# Substitutions in a minibinder against coproporphyrinogen III oxidase

Target, coproporphyrinogen III oxidase (possibly a single domain): MALQHEFVFVSNEKKGLDFIGIDWIELCFLYKEEATIDECVVLSDELIVYLLDFTHWIPTYYPAKRAEGFGIHYYGITKIEQQGAVIAEQLLCSLVNMFSLAPETIELTGQFQWGNDNNTDGEYERYVFDRDKLCQDLNSFIRLLCRVKNGEGYILHYGI

Starting binder: PSEADLRLIAMKRRRLGTARDILENPEKYQATPEQYEFVRRAYYIIIGKLQALGADVSDAPPF

Co-folded model of the target and the binder:
């Protein structure tokens, strides 16, 4: 089963719902269930891992820690608010421009992995994406980020 | 149904149970009318998603 990261836009109309006496994780999952297709973007774990260092440029909020920080949590839930959305939109626009230069099939070299008991040489992970689908997903994410920039809400990232 | 579908069904049943508990006990959660209506929408959306996955939801009460 392929691991995925989900990003859900939560409009300000739902702002007063954050503290209804339930576990905050369960509330976040109710937001995800209620979200329409236009409010959700799914990105592969391979893409997130490949780009992880760049996400650390994005100001974010960590509800579990009740703390501001930078980047998305690989596990758990991260909140991207208006300030972070400014940076995130610019980053994603740059990534769309970069990936648009690629062939139809994008092949990326991931991290080096040492072999298990049967393979001591190790090898690099290989990530393969369809260019047009990848850019389409990034553009969908940009559209959500634009709504956050405009003060319409925030984005919840659900890690693996 | 696939193994992935079974896991997804189980997760959505848990979320349905959470929504149901809020709708049955709004004062326990100090739910405002706006919060109640949000949870009610989510409840019916989750039911629809479970039905699309082939899960039995005949025991889900109306709200």
């Amino acid at each position: 089963m392929a691991l995925q990261h989900e990003f859900v836009f939560v409009s300000n109309e739902k702002k007063g719902l954050d503290f209804i006496g339930i576990d905050w994780i369960e509330l976040c999952f109710l937001y995800k269930e209620e979200a329409t297709i236009d409010e959700c973007v799914v990105l592969s774990d391979e893409l997130i891992v490949y780009l992880l260092d760049f996400t650390h440029w994005i100001p974010t909020y960590y509800p579990a820690k009740r703390a501001e920080g930078f980047g998305i949590h690989y596990y758990g839930i991260t909140k991207i608010e208006q300030q972070g959305a400014v940076i995130a939109e610019q980053l994603l626009c740059s990534l769309v421009n970069m990936f648009s230069l690629a062939p139809e099939t994008i092949e990326l070299t991931g991290q080096f992995q040492w072999g298990n008991d049967n393979n001591t040489d190790g090898e690099y992970e290989r990530y393969v994406f369809d260019r047009d689908k990848l850019c389409q997903d990034l553009n969908s994410f940009i559209r959500l980020l634009c709504r956050v920039k405009n003060g319409e809400g925030y984005i919840l990232h659900y890690g693996i | 149904p696939s193994e992935a579908d079974l896991r997804l069904i189980a997760m959505k049943r848990r979320r349905l149970g959470t929504a149901r508990d809020i709708l049955e006990n709004p004062e326990k959660y100090q739910a405002t009318p706006e919060q109640y209506e949000f949870v009610r929408r989510a409840y019916y959306i989750i039911i629809g998603k479970l039905q699309a996955l082939g899960a039995d939801v005949s025991d889900a009460p109306p709200f």

All structures and binding effects reported here were computed, and none were measured.

## T18F and G48D

Judged against the starting sequence, the T18F/G48D candidate's predicted hold on the target was about the same. In the binder's first helix, Thr18 had only grazed target Ile22, Glu26 and Leu30, whereas the larger Phe18 packed against them. Position 48, in the second helix, made no stable contact either way. The added packing brought no net benefit, and neither substitution was kept.

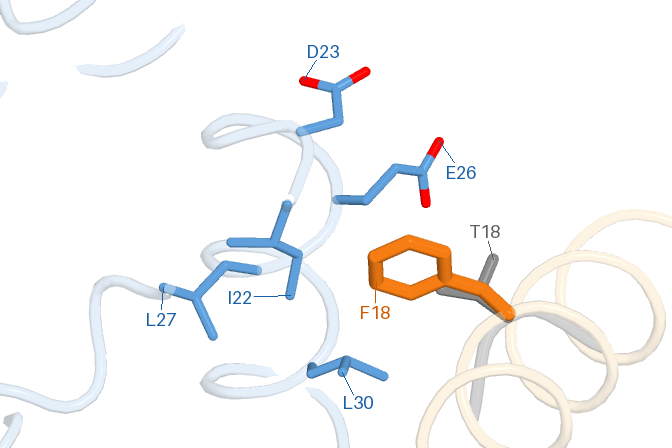
T18F beside target Ile22, Glu26 and Leu30, with the old side chain gray, the new one orange and target residues blue. These views use one predicted model apiece and draw its polar contacts as dashes; the description keeps to bonds found in a majority of the models.

## A42I and I45K

The short version for A42I with I45K: likely much better binding. In the second helix, Ala42 had rested on target Glu34, and the bulkier Ile42 also reached the hydrophobic Leu30. Lys45 preserved the packing of Ile45 on Glu34 and added a hydrogen bond to its backbone. These gains plausibly outweighed the loss of binder Arg41's salt bridge to Glu34 and binder Phe38's contact with Leu30. This candidate became the parent sequence.

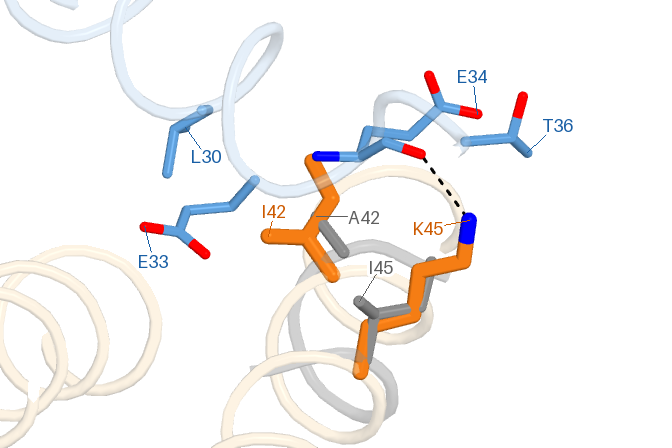
A42I and I45K with target Leu30, Glu33, Glu34 and Thr36.

## D21R and F38L

For D21R with F38L, predicted binding deteriorated sharply relative to the parent sequence. In the second helix, Phe38 had lain against target Leu17, Tyr31 and Glu34, but the smaller Leu38 retained only Leu17. Arg21, replacing a first-helix aspartate with no stable contact, merely brushed target Glu26. Packing seemed to have been lost with little in return, and the candidate was dropped.

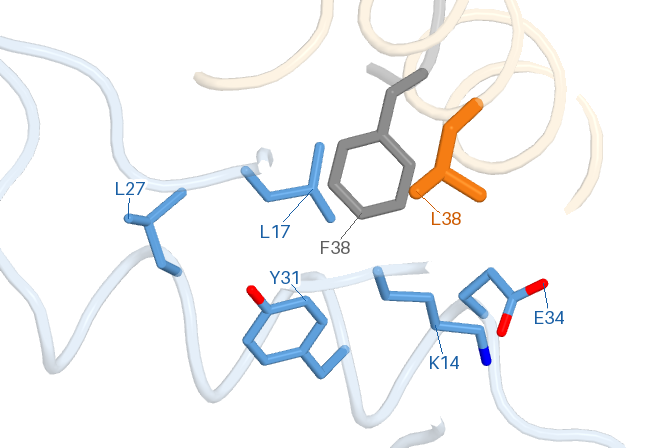
F38L with target Lys14, Leu17, Tyr31 and Glu34.

## T18F, D21R, F38L and V57T

For T18F, D21R, F38L and V57T together, the computed binding verdict was strongly favorable. Phe18 packed on target Glu26 and Leu30, Arg21 now formed a salt bridge with Glu26, and Leu38 lay against Lys14 and Leu17. Binder Ile22 and Val39 gained packing on target Ile22 and Leu17, respectively. Loop position 57 stayed off the interface.

Only T18F and V57T separated this candidate from the previous one. Phe18 may therefore have helped seat the helix so that Arg21 could pair, although a role for Thr57 was not excluded. All four substitutions entered the parent sequence.

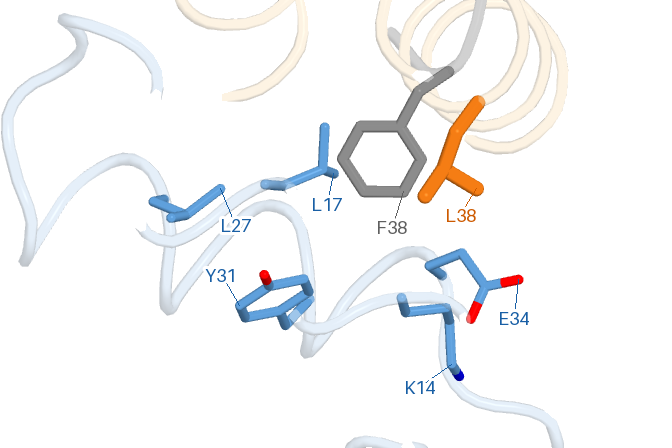
F38L among target Lys14, Leu17, Leu27, Tyr31 and Glu34.

## F18M and Q35N

The F18M/Q35N candidate showed greatly reduced predicted binding. The flexible Met18 kept the contact with target Glu26 but lost Leu30, which the ring had covered. In the second helix, Asn35 reproduced Gln35's hydrogen bond to the target Gly16 backbone and its packing on Leu17 and Ile20. The contacts pointed toward position 18, without clearing the shorter amide. The parent sequence was retained.

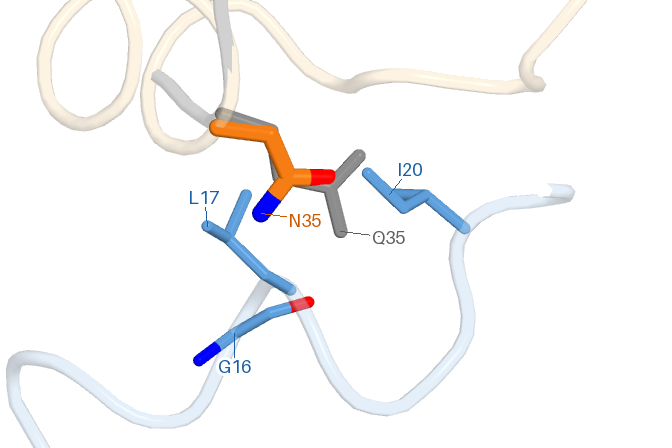
Q35N with target Gly16, Leu17 and Ile20.

## Q35K, L38W and K45I

The combination of Q35K, L38W and K45I gave a large loss in predicted affinity. Trp38 packed broadly on target Leu17, Leu30, Tyr31 and Glu34, and hydrogen-bonded to Glu34. However, Lys35 lost the bond to the Gly16 backbone, and the nonpolar Ile45 could not make the one to the Glu34 backbone. Binder Phe18 also left Leu30, and binder Tyr29 lost its backbone bond to Gly21. The large ring apparently could not compensate, and nothing was carried forward.

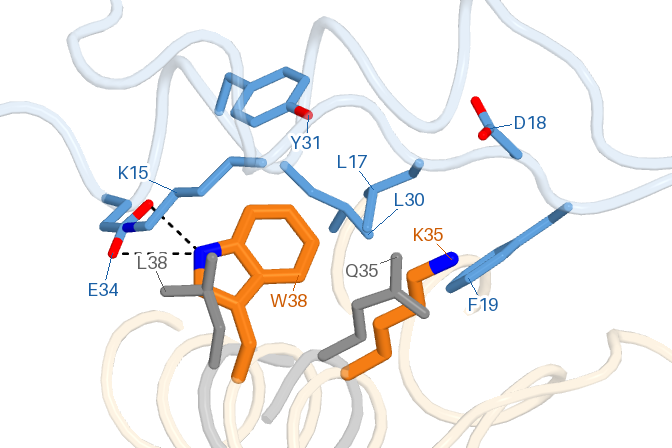
L38W and Q35K with target Leu17, Phe19, Leu30, Tyr31 and Glu34.

## R15N, L38F, V39L and K45Q

Judged against the parent sequence, the R15N/L38F/V39L/K45Q candidate's modelled hold was looser. In the first helix, Arg15 had packed on target Phe29 and formed a salt bridge with Glu33, despite the like charge of nearby Lys32. The short, neutral Asn15 only packed on and hydrogen-bonded to Glu33. Phe38 regained Tyr31 and Glu34, but Leu39 lost Val39's contact with Leu17, and Gln45 scarcely reached Glu34. Removing positive charge beside the glutamates probably contributed. The candidate was set aside.

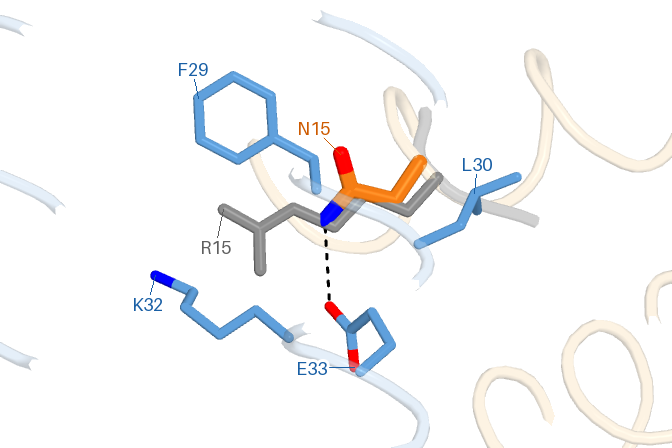
R15N with target Phe29, Leu30, Lys32 and Glu33.

## A4E, R14E and Q51E

The short version for A4E, R14E and Q51E: likely better binding. Early in the first helix, Glu4 packed on target Met1, which Ala4 had hardly reached. Binder Arg14 had paired with target Glu26 in the starting design, but by now had no stable contact, and neither did Glu14. Position 51, in the second helix, also stayed clear. The contacts explained little of the gain. This candidate became the parent sequence.

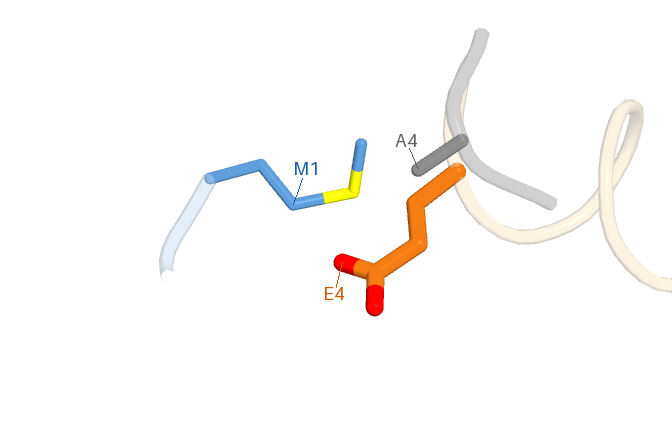
A4E beside target Met1.

## R15Y, F18R and L38T

With R15Y, F18R and L38T, predicted binding deteriorated severely. No reliable complex emerged, so the new contacts were unknown. The substitutions removed the charge facing target Glu33, put a charge where a ring had covered Leu30, and placed a small polar residue where leucine had met Leu17. Any of these could have mattered, and none was kept.

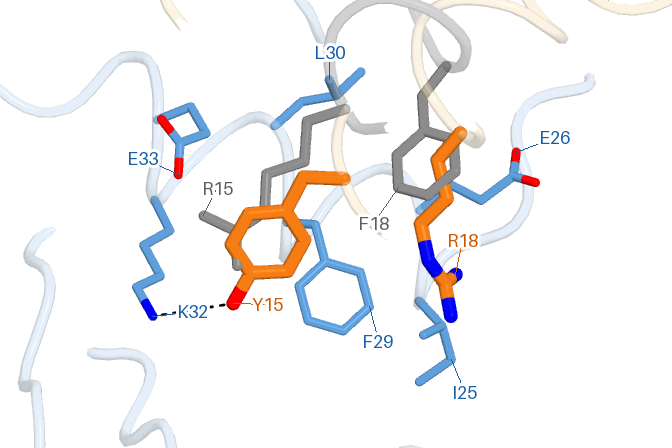
R15Y and F18R with target Glu26, Phe29, Leu30 and Glu33.

## R15K, F18W and V39Q

For R15K, F18W and V39Q, the computed verdict was strongly unfavorable, and the binder's placement was uncertain. Lys15 conserved the charge but lacked arginine's flat guanidinium group, Trp18 may have been too bulky beside target Leu30, and Gln39 made a hydrophobic contact site for Leu17 polar. The parent sequence stood.

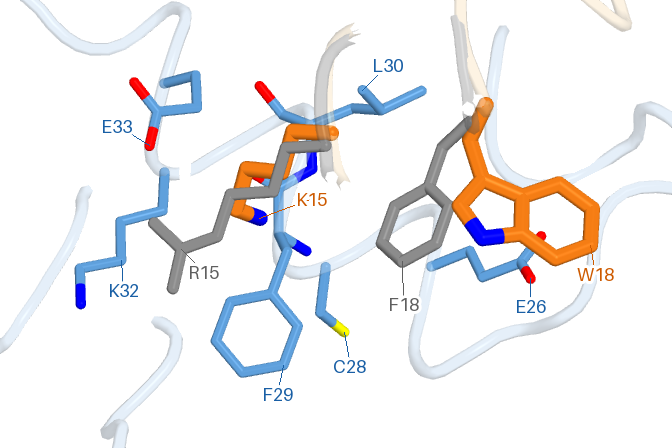
R15K and F18W, laid onto the parent's pose, with target Glu26, Phe29, Leu30 and Glu33.

## R15Y, Y29L, Q35T and I42L

The R15Y/Y29L/Q35T/I42L candidate showed much weaker predicted binding. Tyr15 packed on target Phe29 and Glu33 but offered no salt bridge. In the binder's loop, Leu29 still touched target Gly21 but lost Tyr29's backbone bond to it and the packing on Ile22. Thr35 lost the Gly16 hydrogen bond, while Leu42 kept Leu30 and Glu34 and added Glu33. Packing alone seemed a poor replacement for the polar links, and the candidate was discarded.

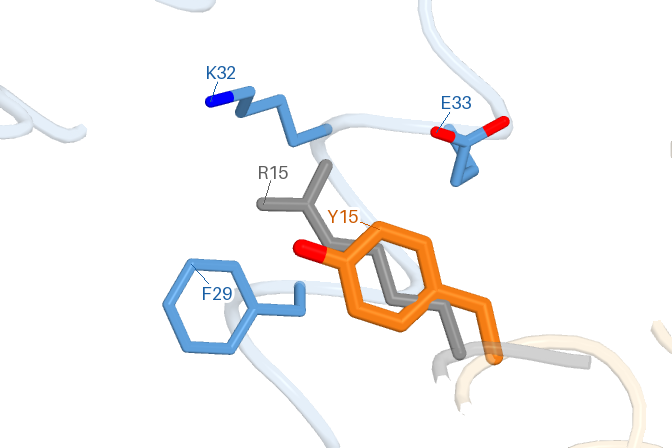
R15Y with target Phe29, Lys32 and Glu33.

## F18Q and K49M

F18Q with K49M brought a steep loss in predicted affinity and no trustworthy pose. In the second helix, Lys49 had formed a salt bridge with target Glu33 and a hydrogen bond to its backbone, roles that methionine's side chain cannot fill. The polar Gln18 was presumably a poor partner for target Leu30 as well. Neither substitution was adopted.

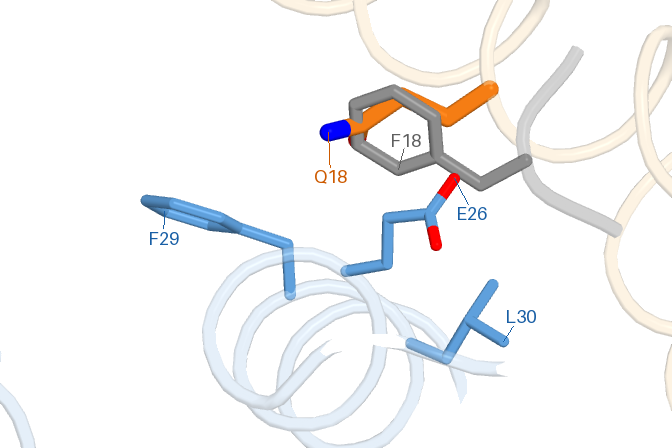
F18Q with target Glu26, Phe29 and Leu30.

## F18L and Q35N

Judged against the parent sequence, the F18L/Q35N candidate's predicted hold was far looser. Leu18 packed on target Ile22, Glu26 and Leu30, and Asn35 again kept glutamine's contacts. Yet binder Arg21 lost its salt bridge to Glu26, and binder Val39 lost Leu17. Covering Leu30 was thus apparently not enough. Phenylalanine's shape may have positioned its neighbors, or Q35N, shared with the F18M candidate, may have carried a cost. The parent sequence was unchanged.

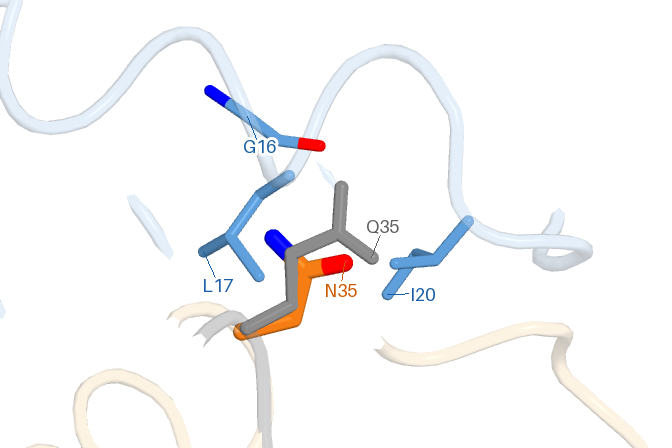
Q35N beside target Gly16, Leu17 and Ile20.

## R21T, Y29F and I42M

The short version for R21T, Y29F and I42M: likely much worse binding. The binder could not be placed reliably. Thr21 lacked the charge to pair with target Glu26, Phe29 removed a hydroxyl from the binder loop beside Gly21, and Met42 replaced a branched side chain on Leu30 with a flexible one. Their effects could not be separated, and all were dropped.

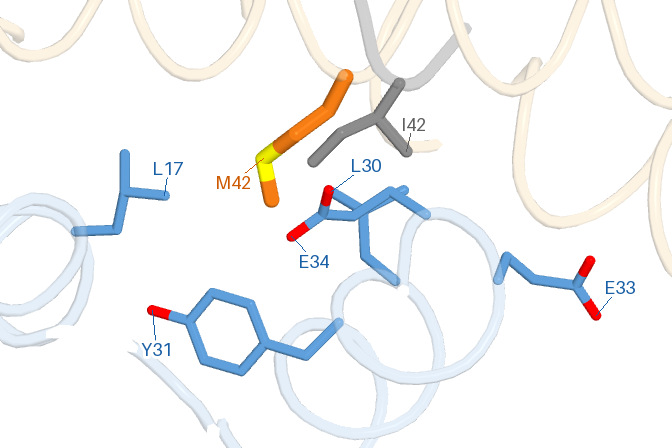
I42M with target Leu17, Leu30, Tyr31 and Glu34.

## R15Q, F18K and I46R

With R15Q, F18K and I46R, predicted binding deteriorated greatly, leaving no dependable model of the complex. Gln15 gave up the charge facing target Glu33, and Lys18 exchanged the ring on Leu30 for a charged chain. Arg46 replaced a second-helix isoleucine that had packed on Glu33. Adding positive charge elsewhere apparently did not make up for these changes, and the parent sequence was kept.

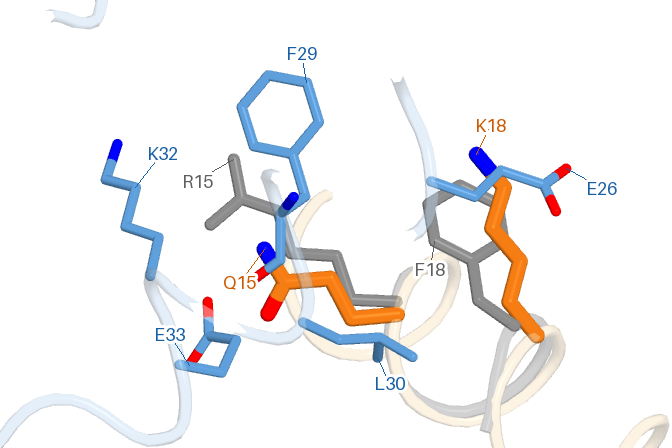
R15Q and F18K, laid onto the parent's pose, with target Glu26, Phe29, Leu30 and Glu33.

## K12T, I22T and V39T

For K12T, I22T and V39T, the computed verdict was heavily unfavorable, with no credible pose. In the first helix, Thr12 could not replace lysine's salt bridge to target Glu33. Thr22 and Thr39 brought hydroxyls to sites that had packed on target Ile22 and Leu17. Threonine's modest helix propensity may have added to the cost. The candidate was not carried forward.

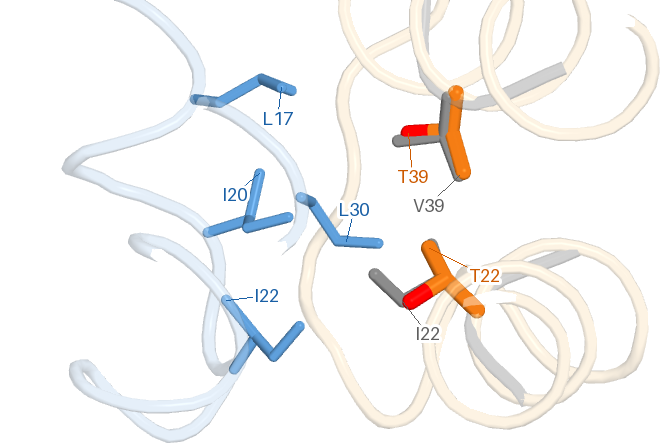
I22T and V39T, laid onto the parent's pose, with target Leu17, Ile20, Ile22 and Leu30.

## What the predictions favored

The best design carried A4E, R14E, T18F, D21R, F38L, A42I, I45K, Q51E and V57T. Its modelled interface was confident, and it was predicted to bind far better than the start.

Final binder: PSEEDLRLIAMKRERLGFARRILENPEKYQATPEQYELVRRIYYKIIGKLEALGADTSDAPPF

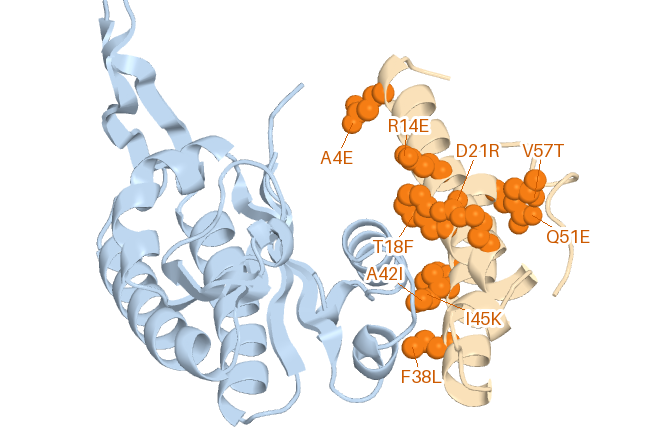
The final complex, with the target pale blue, the binder pale orange and side chains that differ from the start as orange spheres.

Every candidate combined substitutions, so preferences at single positions remained inferences. The predictions favored long, positive side chains along the target's acidic helix: binder Arg21 at Glu26, Lys12, Arg15 and Lys49 at Glu33, and Lys45 at the Glu34 backbone.

They also favored fitted hydrophobic packing: binder Phe18 and Ile42 on target Leu30, Leu38 and Val39 on Leu17, Ile22 on the target's own Ile22, and Ile46 on Glu33. Leu38 with Arg21 was favored only once Phe18 and Thr57 were present. Binder Gln35 and Tyr29 secured the edge through hydrogen bonds to the backbones of target Gly16 and Gly21.

The predictions argued against replacing Phe18 or Arg15, neutralizing the interface's basic residues, putting polar groups at the hydrophobic sites, and trading backbone hydrogen bonds for extra bulk.